Interviewer: The target is AGAP004197-PA-like protein, and the binder is a nanobody.

Target sequence: MLHRKADIALIGLAVMGQNLILNMDSKGFVVCAYNRTVDKVTHFLENEAKGTNIIGASSLQDMVNKLKKPRKIMMLVKGKRNVGQHVRAGSIGP
Starting nanobody: QVQLAESGGGLVQAGGSLRLSCAASGRISDFYKIGWFRQAPGKERDFVAGIRIARDSTYYADSVKGRFTITRDNYKNTLYLQMDSLKPEDTAVYYCKGYYDYGSTGLLQPVWGQGTLVTVSS

Backbone model:
Amino acid sequence: MLHRKADIALIGLAVMGQNLILNMDSKGFVVCAYNRTVDKVTHFLENEAKGTNIIGASSLQDMVNKLKKPRKIMMLVKGKRNVGQHVRAGSIGP
Amino acid sequence: QVQLAESGGGLVQAGGSLRLSCAASGRISDFYKIGWFRQAPGKERDFVAGIRIARDSTYYADSVKGRFTITRDNYKNTLYLQMDSLKPEDTAVYYCKGYYDYGSTGLLQPVWGQGTLVTVSS
Repeated sequence: MLHRKADIALIGLAVMGQNLILNMDSKGFVVCAYNRTVDKVTHFLENEAKGTNIIGASSLQDMVNKLKKPRKIMMLVKGKRNVGQHVRAGSIGP
Repeated sequence: QVQLAESGGGLVQAGGSLRLSCAASGRISDFYKIGWFRQAPGKERDFVAGIRIARDSTYYADSVKGRFTITRDNYKNTLYLQMDSLKPEDTAVYYCKGYYDYGSTGLLQPVWGQGTLVTVSS
């Protein structure tokens, strides 16, 4: 079994996060999914992400270890009711 | 907007078979993924079977492998679930769900059907 490094990690598995991860998979990116409530990662991988190349992380350190360098991380935070979620993205170098 | 409509549910005895249909108002070939979920009384909705359309590959929950077969007919824009060797634990409302790619936006849109009840008596 090959362990492919992910092109990008996405933190946050509410509906918008799941849909964005699936959209990136549909374009051929390898996405690492993480969520503070780790059971949501497992549930996502066994359900909506079944049959995809999406991989999960059990911790933030596991997520970082699974990323290509330079590491690209997208974090979804919940916004207010009518503005949706805010996205923060960044790279961690060197 | 694309819609999905399930049919074919009913009452069947254990060991029997049913075939579920999911008619799409748009083209089946325009989905990124489409498949079946089910929800038993008092439980969460769980994945059953799916197709990655562009790769023409099928995926199954472990609990249904070897018993259920998912297929599609692009001409009729219909997804099928052939359910064989049915067990009482397969009793659930079965939902068709897909991620439709409208193309113009580059975004996927999730679509659920209304559900169809399958009851398997012992």

Both the structures and the binding effects discussed here are computed estimates, and only experiments could confirm them. The first design combines R52H, Y59L, Y99L and G106K. What do the old residues do?

Designer: Counting residues straight along each chain, R52 and Y59 sit in CDR2. R52 forms a salt bridge with the target's D25, while Y59 packs on the target's G51 and hydrogen-bonds to its backbone. In CDR3, Y99 packs on the target's L22 and hydrogen-bonds to E48, and G106 makes a backbone hydrogen bond to N23. Predicted binding is much weaker with all four changed, and the model finds no reliable placement for the new side chains. One likely factor is that leucine cannot replace tyrosine's hydrogen bonds.

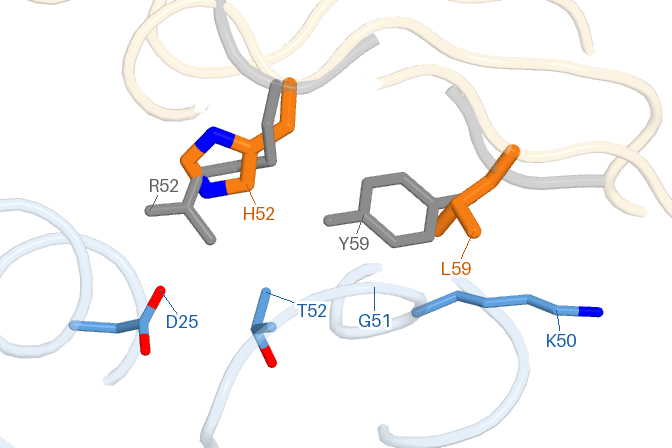
Close-up of R52H and Y59L, with the old side chains gray, the new ones orange and the target's D25, K50, G51 and T52 blue. In every panel, a dashed line is a polar contact in that particular model; the description keeps to bonds found in a majority of the models.

Interviewer: The next design carries Y32F, R55V, Y59F and D101N. What is at stake?

Designer: Y32, in CDR1, packs on the target's L22, D25 and S26 and hydrogen-bonds to D25. Y59 has its G51 contacts. R55 only grazes the target's N53, and D101 does the same with K27. The predicted effect is strongly negative, so the parent sequence stays as it is. No trustworthy interface emerges to compare. Phenylalanine keeps the ring but lacks the hydroxyl, which probably costs the hydrogen bonds at positions 32 and 59.

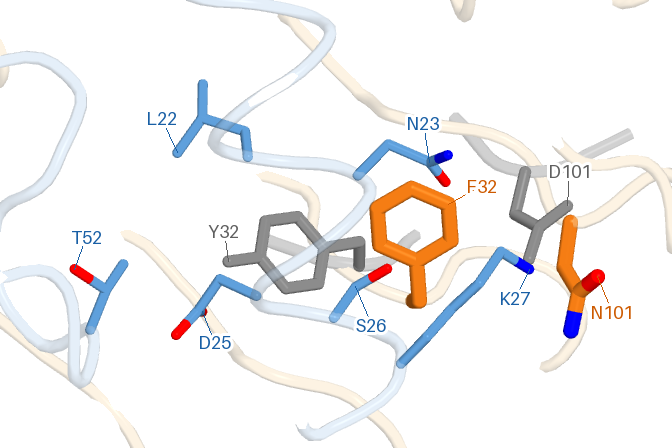
Close-up of Y32F and D101N near the target's L22, N23, D25, S26, K27 and T52.

Interviewer: Y32F returns in the next design, with R52K, Y99R and L107M. What do those positions touch?

Designer: Y32 and R52 both engage the target's D25, Y99 reaches L22 and E48, and L107 makes slight contact with N23. This design is predicted to bind far more weakly than the parent sequence. The new contacts cannot be read with confidence. R52K keeps the positive charge, so charge loss there is not the explanation; swapping Y99's aromatic ring for a charged chain beside L22 may be part of it.

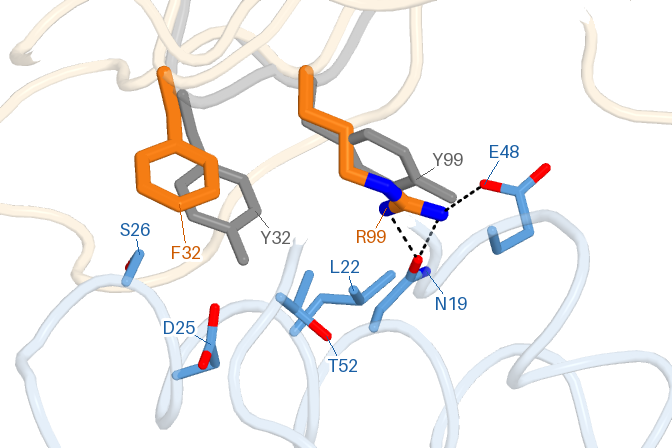
Close-up of Y32F and Y99R near the target's N19, L22, D25, S26, E48 and T52.

Interviewer: What about Y32R, R55G, Y59H and L107I together?

Designer: Y32 and Y59 are the well-connected pair, on the target's L22, D25 and S26 and on G51 respectively. R55 and L107 have only marginal contacts, with N53 and N23. Predicted affinity falls sharply, and the parent sequence is kept. The modelled complex is too uncertain to show what replaces the old contacts. An arginine at 32 could in principle attract D25, so charge alone does not explain the result; the lost aromatic ring may matter.

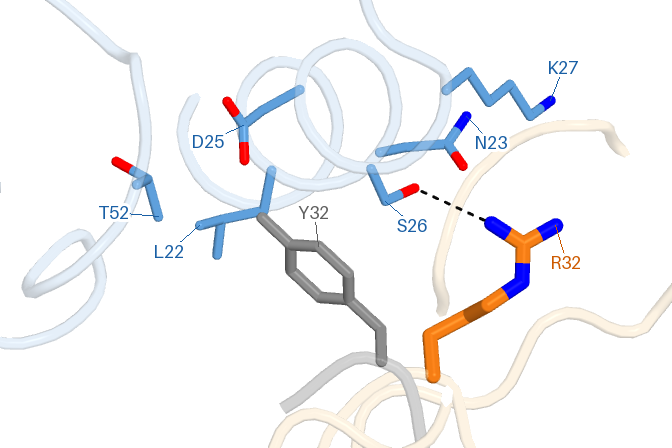
Close-up of Y32R near the target's L22, N23, D25, S26, K27 and T52.

Interviewer: Next come Y32L, Y59F, K97R and L108Q. What do K97 and L108 add to the picture?

Designer: Both are in CDR3. K97 packs on the target's E48 and forms a salt bridge with it, while L108 packs on L22 and N23. Y32 and Y59 have the roles already described. The combination is predicted to weaken binding severely. Again, no dependable contacts can be listed. K97R preserves the charge, whereas Y32L removes the group that hydrogen-bonds to D25, a plausible contributor.

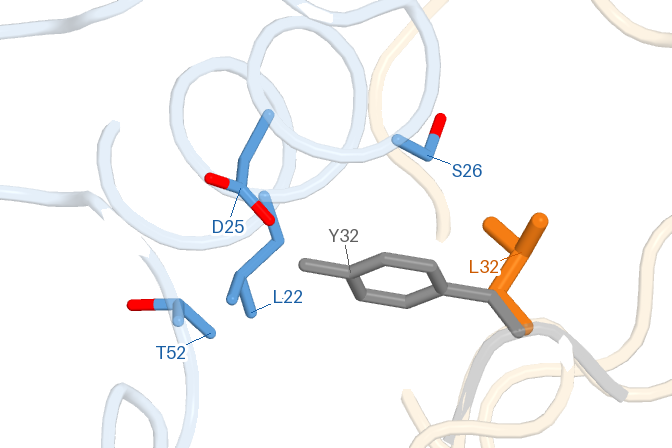
Close-up of Y32L laid onto the earlier design's modelled position, near the target's L22, D25, S26 and T52.

Interviewer: A smaller design pairs Y32R with Y99L. What do the two tyrosines share?

Designer: Both pack on the target's L22, and each adds a hydrogen bond, Y32 to D25 and Y99 to E48. Predicted binding is much weaker than for the parent sequence. The model is unsure where either replacement goes. Losing two aromatic rings around L22 is a reasonable suspicion, though the pair cannot be separated.

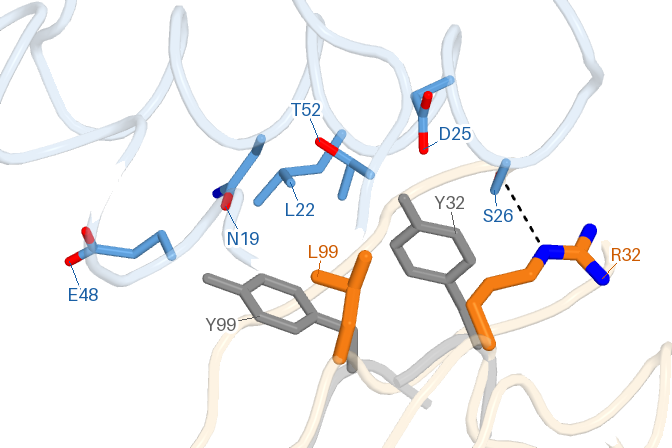
Close-up of Y32R and Y99L near the target's N19, L22, D25, S26, E48 and T52.

Interviewer: And R52H, Y59I, K97H and G106L?

Designer: R52 pairs with the target's D25 and K97 with E48, both through salt bridges. Y59 holds G51, and G106 bonds through its backbone to N23. The predicted effect is heavily negative, and the parent sequence is unchanged. The new side chains have no clear partners. Histidine is largely uncharged at neutral pH, so both salt bridges are likely to suffer.

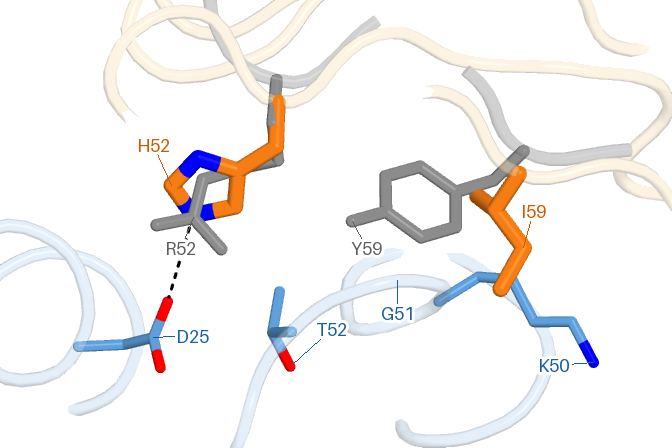
Close-up of R52H and Y59I near the target's D25, K50, G51 and T52.

Interviewer: The next design has A54G, R55N, Y102S and L107I. What do these residues contact?

Designer: Very little. A54 in CDR2 and Y102 in CDR3 have no steady target contact, R55 grazes N53, and L107 grazes N23. This design is predicted to bind more tightly, so all four substitutions join the parent sequence. I107 still only grazes N23, and the other three new residues touch nothing steadily. The gains lie elsewhere: E44 hydrogen-bonds to the target's H43, and the backbones of G106 and L108 bond to K27 and N23. The smaller residues may let the loops settle differently, but no single substitution can take the credit.

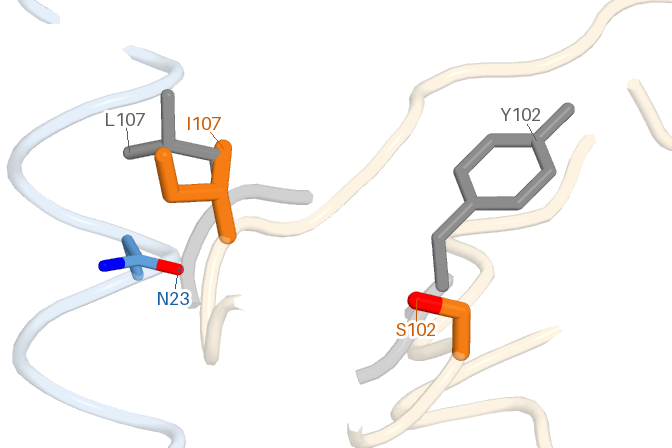
Close-up of Y102S and L107I near the target's N23.

Interviewer: From that updated parent sequence, what do Y59S and Y99F replace?

Designer: Y59 now packs on the target's G51, and Y99 packs on L22 and hydrogen-bonds to E48. Predicted affinity drops by a large margin. Here the contacts are readable: S59 only brushes K50 and G51, and F99 stays against L22 but loses E48. K33's hydrogen bond to the backbone of K50 also disappears. Serine's small size and phenylalanine's missing hydroxyl fit these losses.

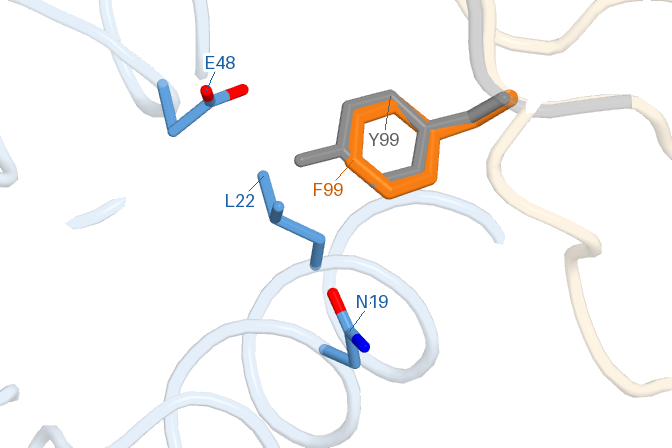
Close-up of Y99F near the target's N19, L22 and E48.

Interviewer: Then K33Q, Y99F, I107L and Q109K?

Designer: K33, in CDR1, packs on the target's T52, and its side chain hydrogen-bonds to the backbone of E48 and K50. Y99 reaches L22 and E48, I107 grazes N23, and Q109 has no steady contact. The design is predicted to bind much more weakly. Its interface is not resolved well enough to interpret. Glutamine is shorter than lysine and uncharged, which may leave K33's role unfilled.

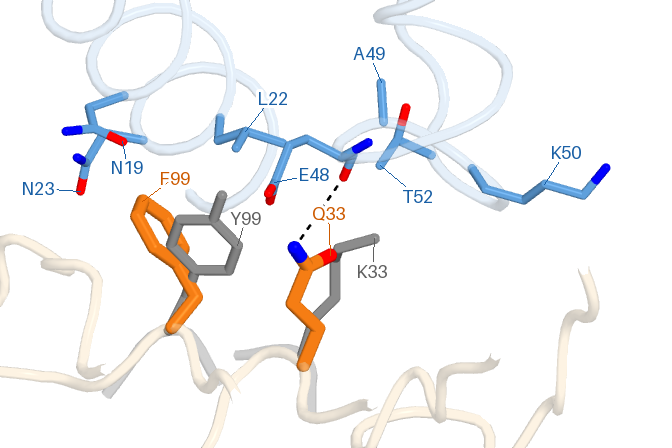
Close-up of K33Q and Y99F near the target's N19, L22, N23, E48, A49, K50 and T52.

Interviewer: K33A comes next, with I34V alongside. Does I34 touch the target?

Designer: Not steadily, whereas K33 has the contacts with E48, K50 and T52. These two substitutions are predicted to weaken binding greatly, and the parent sequence stands. No firm replacement contacts appear. Alanine cannot make the lysine side chain's hydrogen bonds, so K33A is the likelier cause, though I34V is not ruled out.

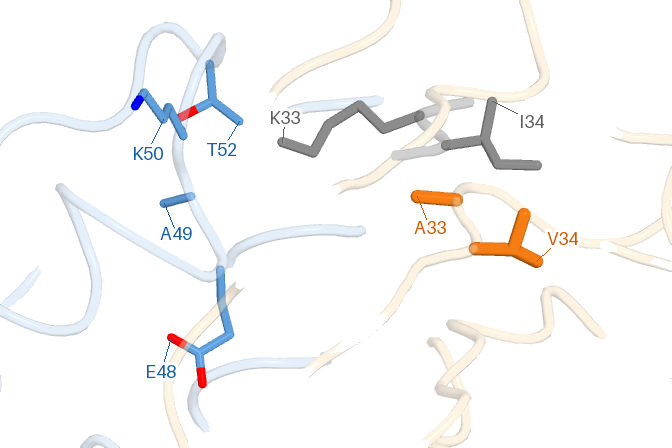
Close-up of K33A and I34V near the target's E48, A49, K50 and T52.

Interviewer: What of Y32L, Y59R, Y99S and G106E?

Designer: The three tyrosines cover the target's L22, D25, S26, G51 and E48, while G106's backbone now bonds to K27. Predicted binding is far weaker. Where the new residues sit remains unclear. All three aromatic rings are gone, which probably strips away much of the packing.

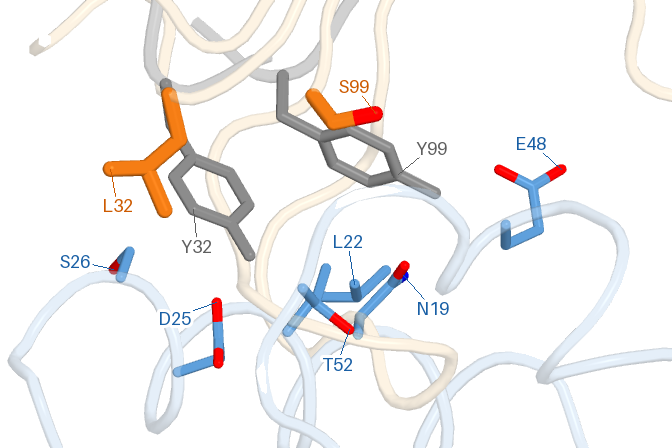
Close-up of Y32L and Y99S laid onto the earlier design's modelled position, near the target's N19, L22, D25, S26, E48 and T52.

Interviewer: And R52L with I107K?

Designer: R52 carries the salt bridge to the target's D25, and I107 makes only slight contact with N23. The predicted effect is negative, and large. The model gives no solid view of the altered contacts. Leucine has no charge to pair with D25, a likely part of the loss, although I107K may add to it.

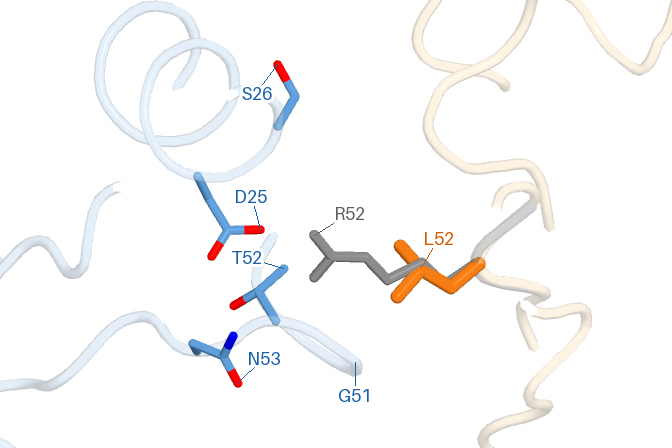
Close-up of R52L laid onto the earlier design's modelled position, near the target's D25, S26, G51, T52 and N53.

Interviewer: How about Y32S, R52H, G106W and I107Q?

Designer: Y32 and R52 converge on the target's D25, G106 bonds through its backbone to K27, and I107 grazes N23. Predicted affinity falls steeply, leaving the parent sequence in place. The new arrangement is undefined. Serine is too small to replace tyrosine's packing, and that may be one cause among four.

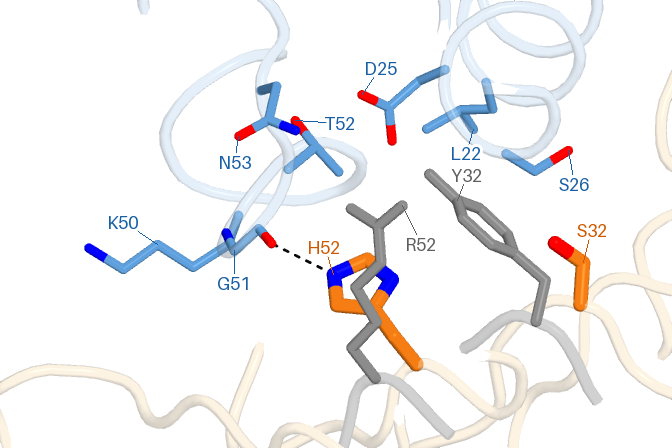
Close-up of Y32S and R52H near the target's L22, D25, S26, K50, G51, T52 and N53.

Interviewer: Next, K33P, G54R, S102G and I107L.

Designer: K33 is the main contact, on E48, K50 and T52. G54 and S102 touch nothing steadily, and I107 grazes N23. Binding is predicted to be much weaker. None of the new contacts is clear. Proline has no group to replace lysine's side-chain hydrogen bonds, which may explain part of the result.

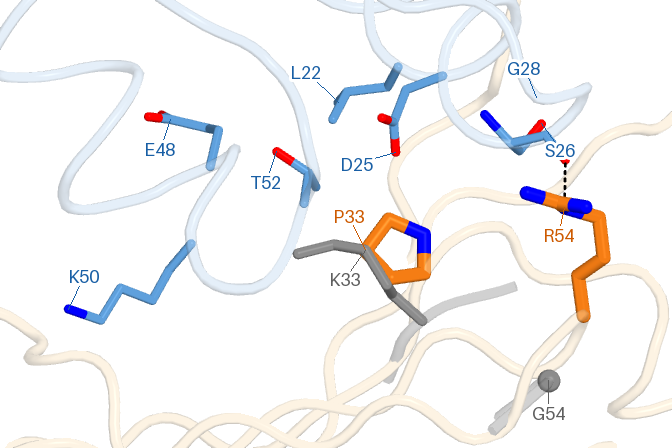
Close-up of K33P and G54R near the target's L22, D25, S26, G28, E48, K50 and T52.

Interviewer: D101E and L108F are both in CDR3. What do the old residues do in this parent sequence?

Designer: D101 forms a salt bridge with the target's K27. L108 packs on N23 and S26 and makes a backbone hydrogen bond to N23. The pair is predicted to strengthen binding, and both substitutions enter the parent sequence. E101 loses steady contact, while F108 keeps the backbone bond and packs on S26. Y32 gains a hydrogen bond to the backbone of L22, Y99 trades E48 for N19, and P110 packs on N19. Phenylalanine's larger ring may help reshape the loop, but the two effects are not separated.

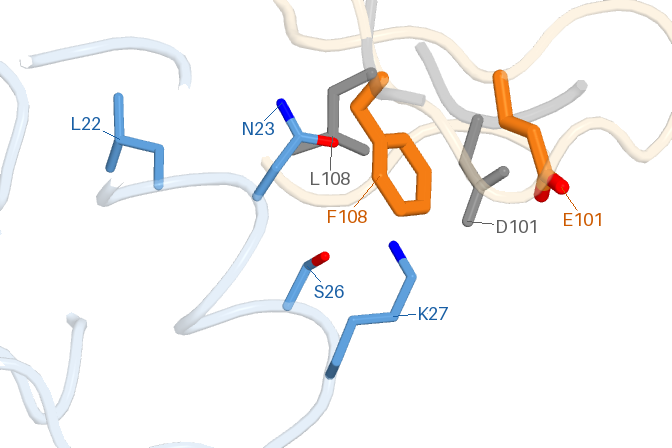
Close-up of D101E and L108F near the target's L22, N23, S26 and K27.

Interviewer: With those in place, what happens with Y59R, K97T, Y99F and I107F?

Designer: Y59 packs on the target's K50 and G51 and bonds to G51's backbone. K97 pairs with E48, Y99 packs on L22 and bonds to N19, and I107 grazes N23. The design is predicted to bind far more weakly. Its contacts cannot be assigned. Threonine is uncharged, so the salt bridge to E48 is probably lost.

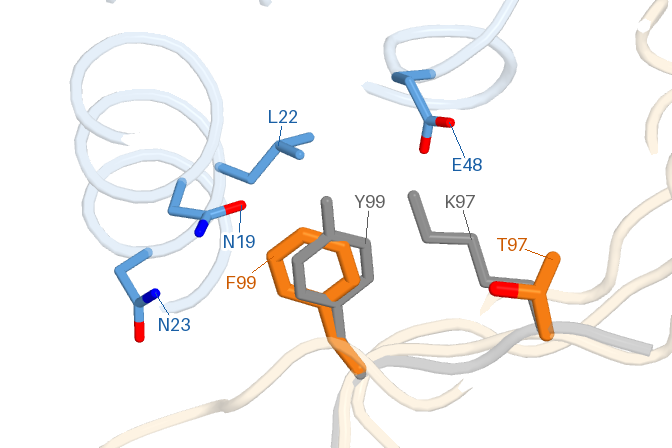
Close-up of K97T and Y99F laid onto the earlier design's modelled position, near the target's N19, L22, N23 and E48.

Interviewer: And Y32Q with F108L?

Designer: Y32 packs on the target's L22, D25 and S26, with hydrogen bonds to D25 and the backbone of L22. F108 packs on S26 and bonds through its backbone to N23. Predicted binding weakens greatly, so neither substitution is kept. The new contacts stay unresolved. Glutamine is polar but has no aromatic ring, which may hurt packing; F108L could also contribute.

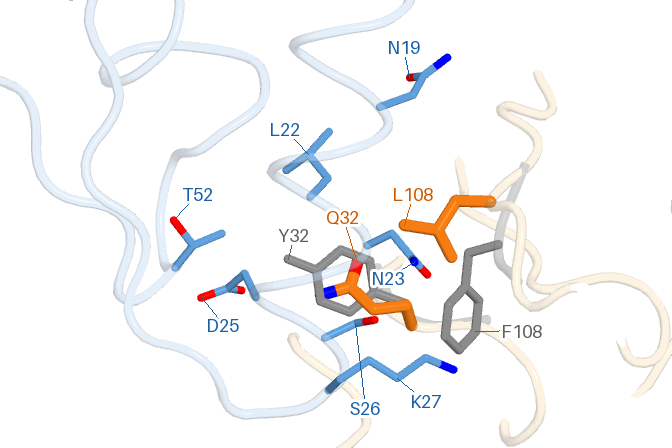
Close-up of Y32Q and F108L near the target's N19, L22, N23, D25, S26, K27 and T52.

Interviewer: Which design finishes best?

Designer: The parent sequence carrying A54G, R55N, D101E, Y102S, L107I and L108F. It is predicted to bind more tightly than the starting nanobody, with moderate confidence in the modelled interface.

Best design: QVQLAESGGGLVQAGGSLRLSCAASGRISDFYKIGWFRQAPGKERDFVAGIRIGNDSTYYADSVKGRFTITRDNYKNTLYLQMDSLKPEDTAVYYCKGYYESGSTGIFQPVWGQGTLVTVSS

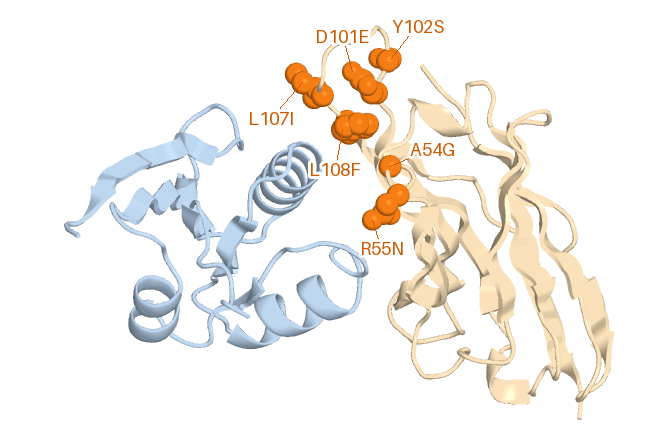
The whole modelled complex, with the target pale blue, the binder pale orange and the side chains that differ from the start shown as orange spheres.

Interviewer: What does this target want from a binder?

Designer: The predictions favor tyrosine at 32, 59 and 99, where an aromatic ring and a hydroxyl serve together. Y32 covers the target's L22, D25 and S26, Y59 meets K50 and G51, and Y99 sits on L22 with a polar partner nearby. Every design replacing any of them fares much worse, phenylalanine versions included, though always alongside other substitutions.

They also favor positive side chains facing the target's acids: R52 for D25 and K97 for E48. K33 appears valuable for its hydrogen bonds to the backbone of E48 and K50. Even charge-preserving R52K and K97R occur only in losing combinations, so keeping the original residues is the safer choice.

Glycine at 106 looks worth keeping, since every design with a larger residue there does badly, but none tests it alone. Phenylalanine at 108 and small residues at 54, 55 and 102 belong to the improved combinations, without individual proof. Above all, avoid changing several main contacts at once: it is predicted to be costly, and it hides which residue matters.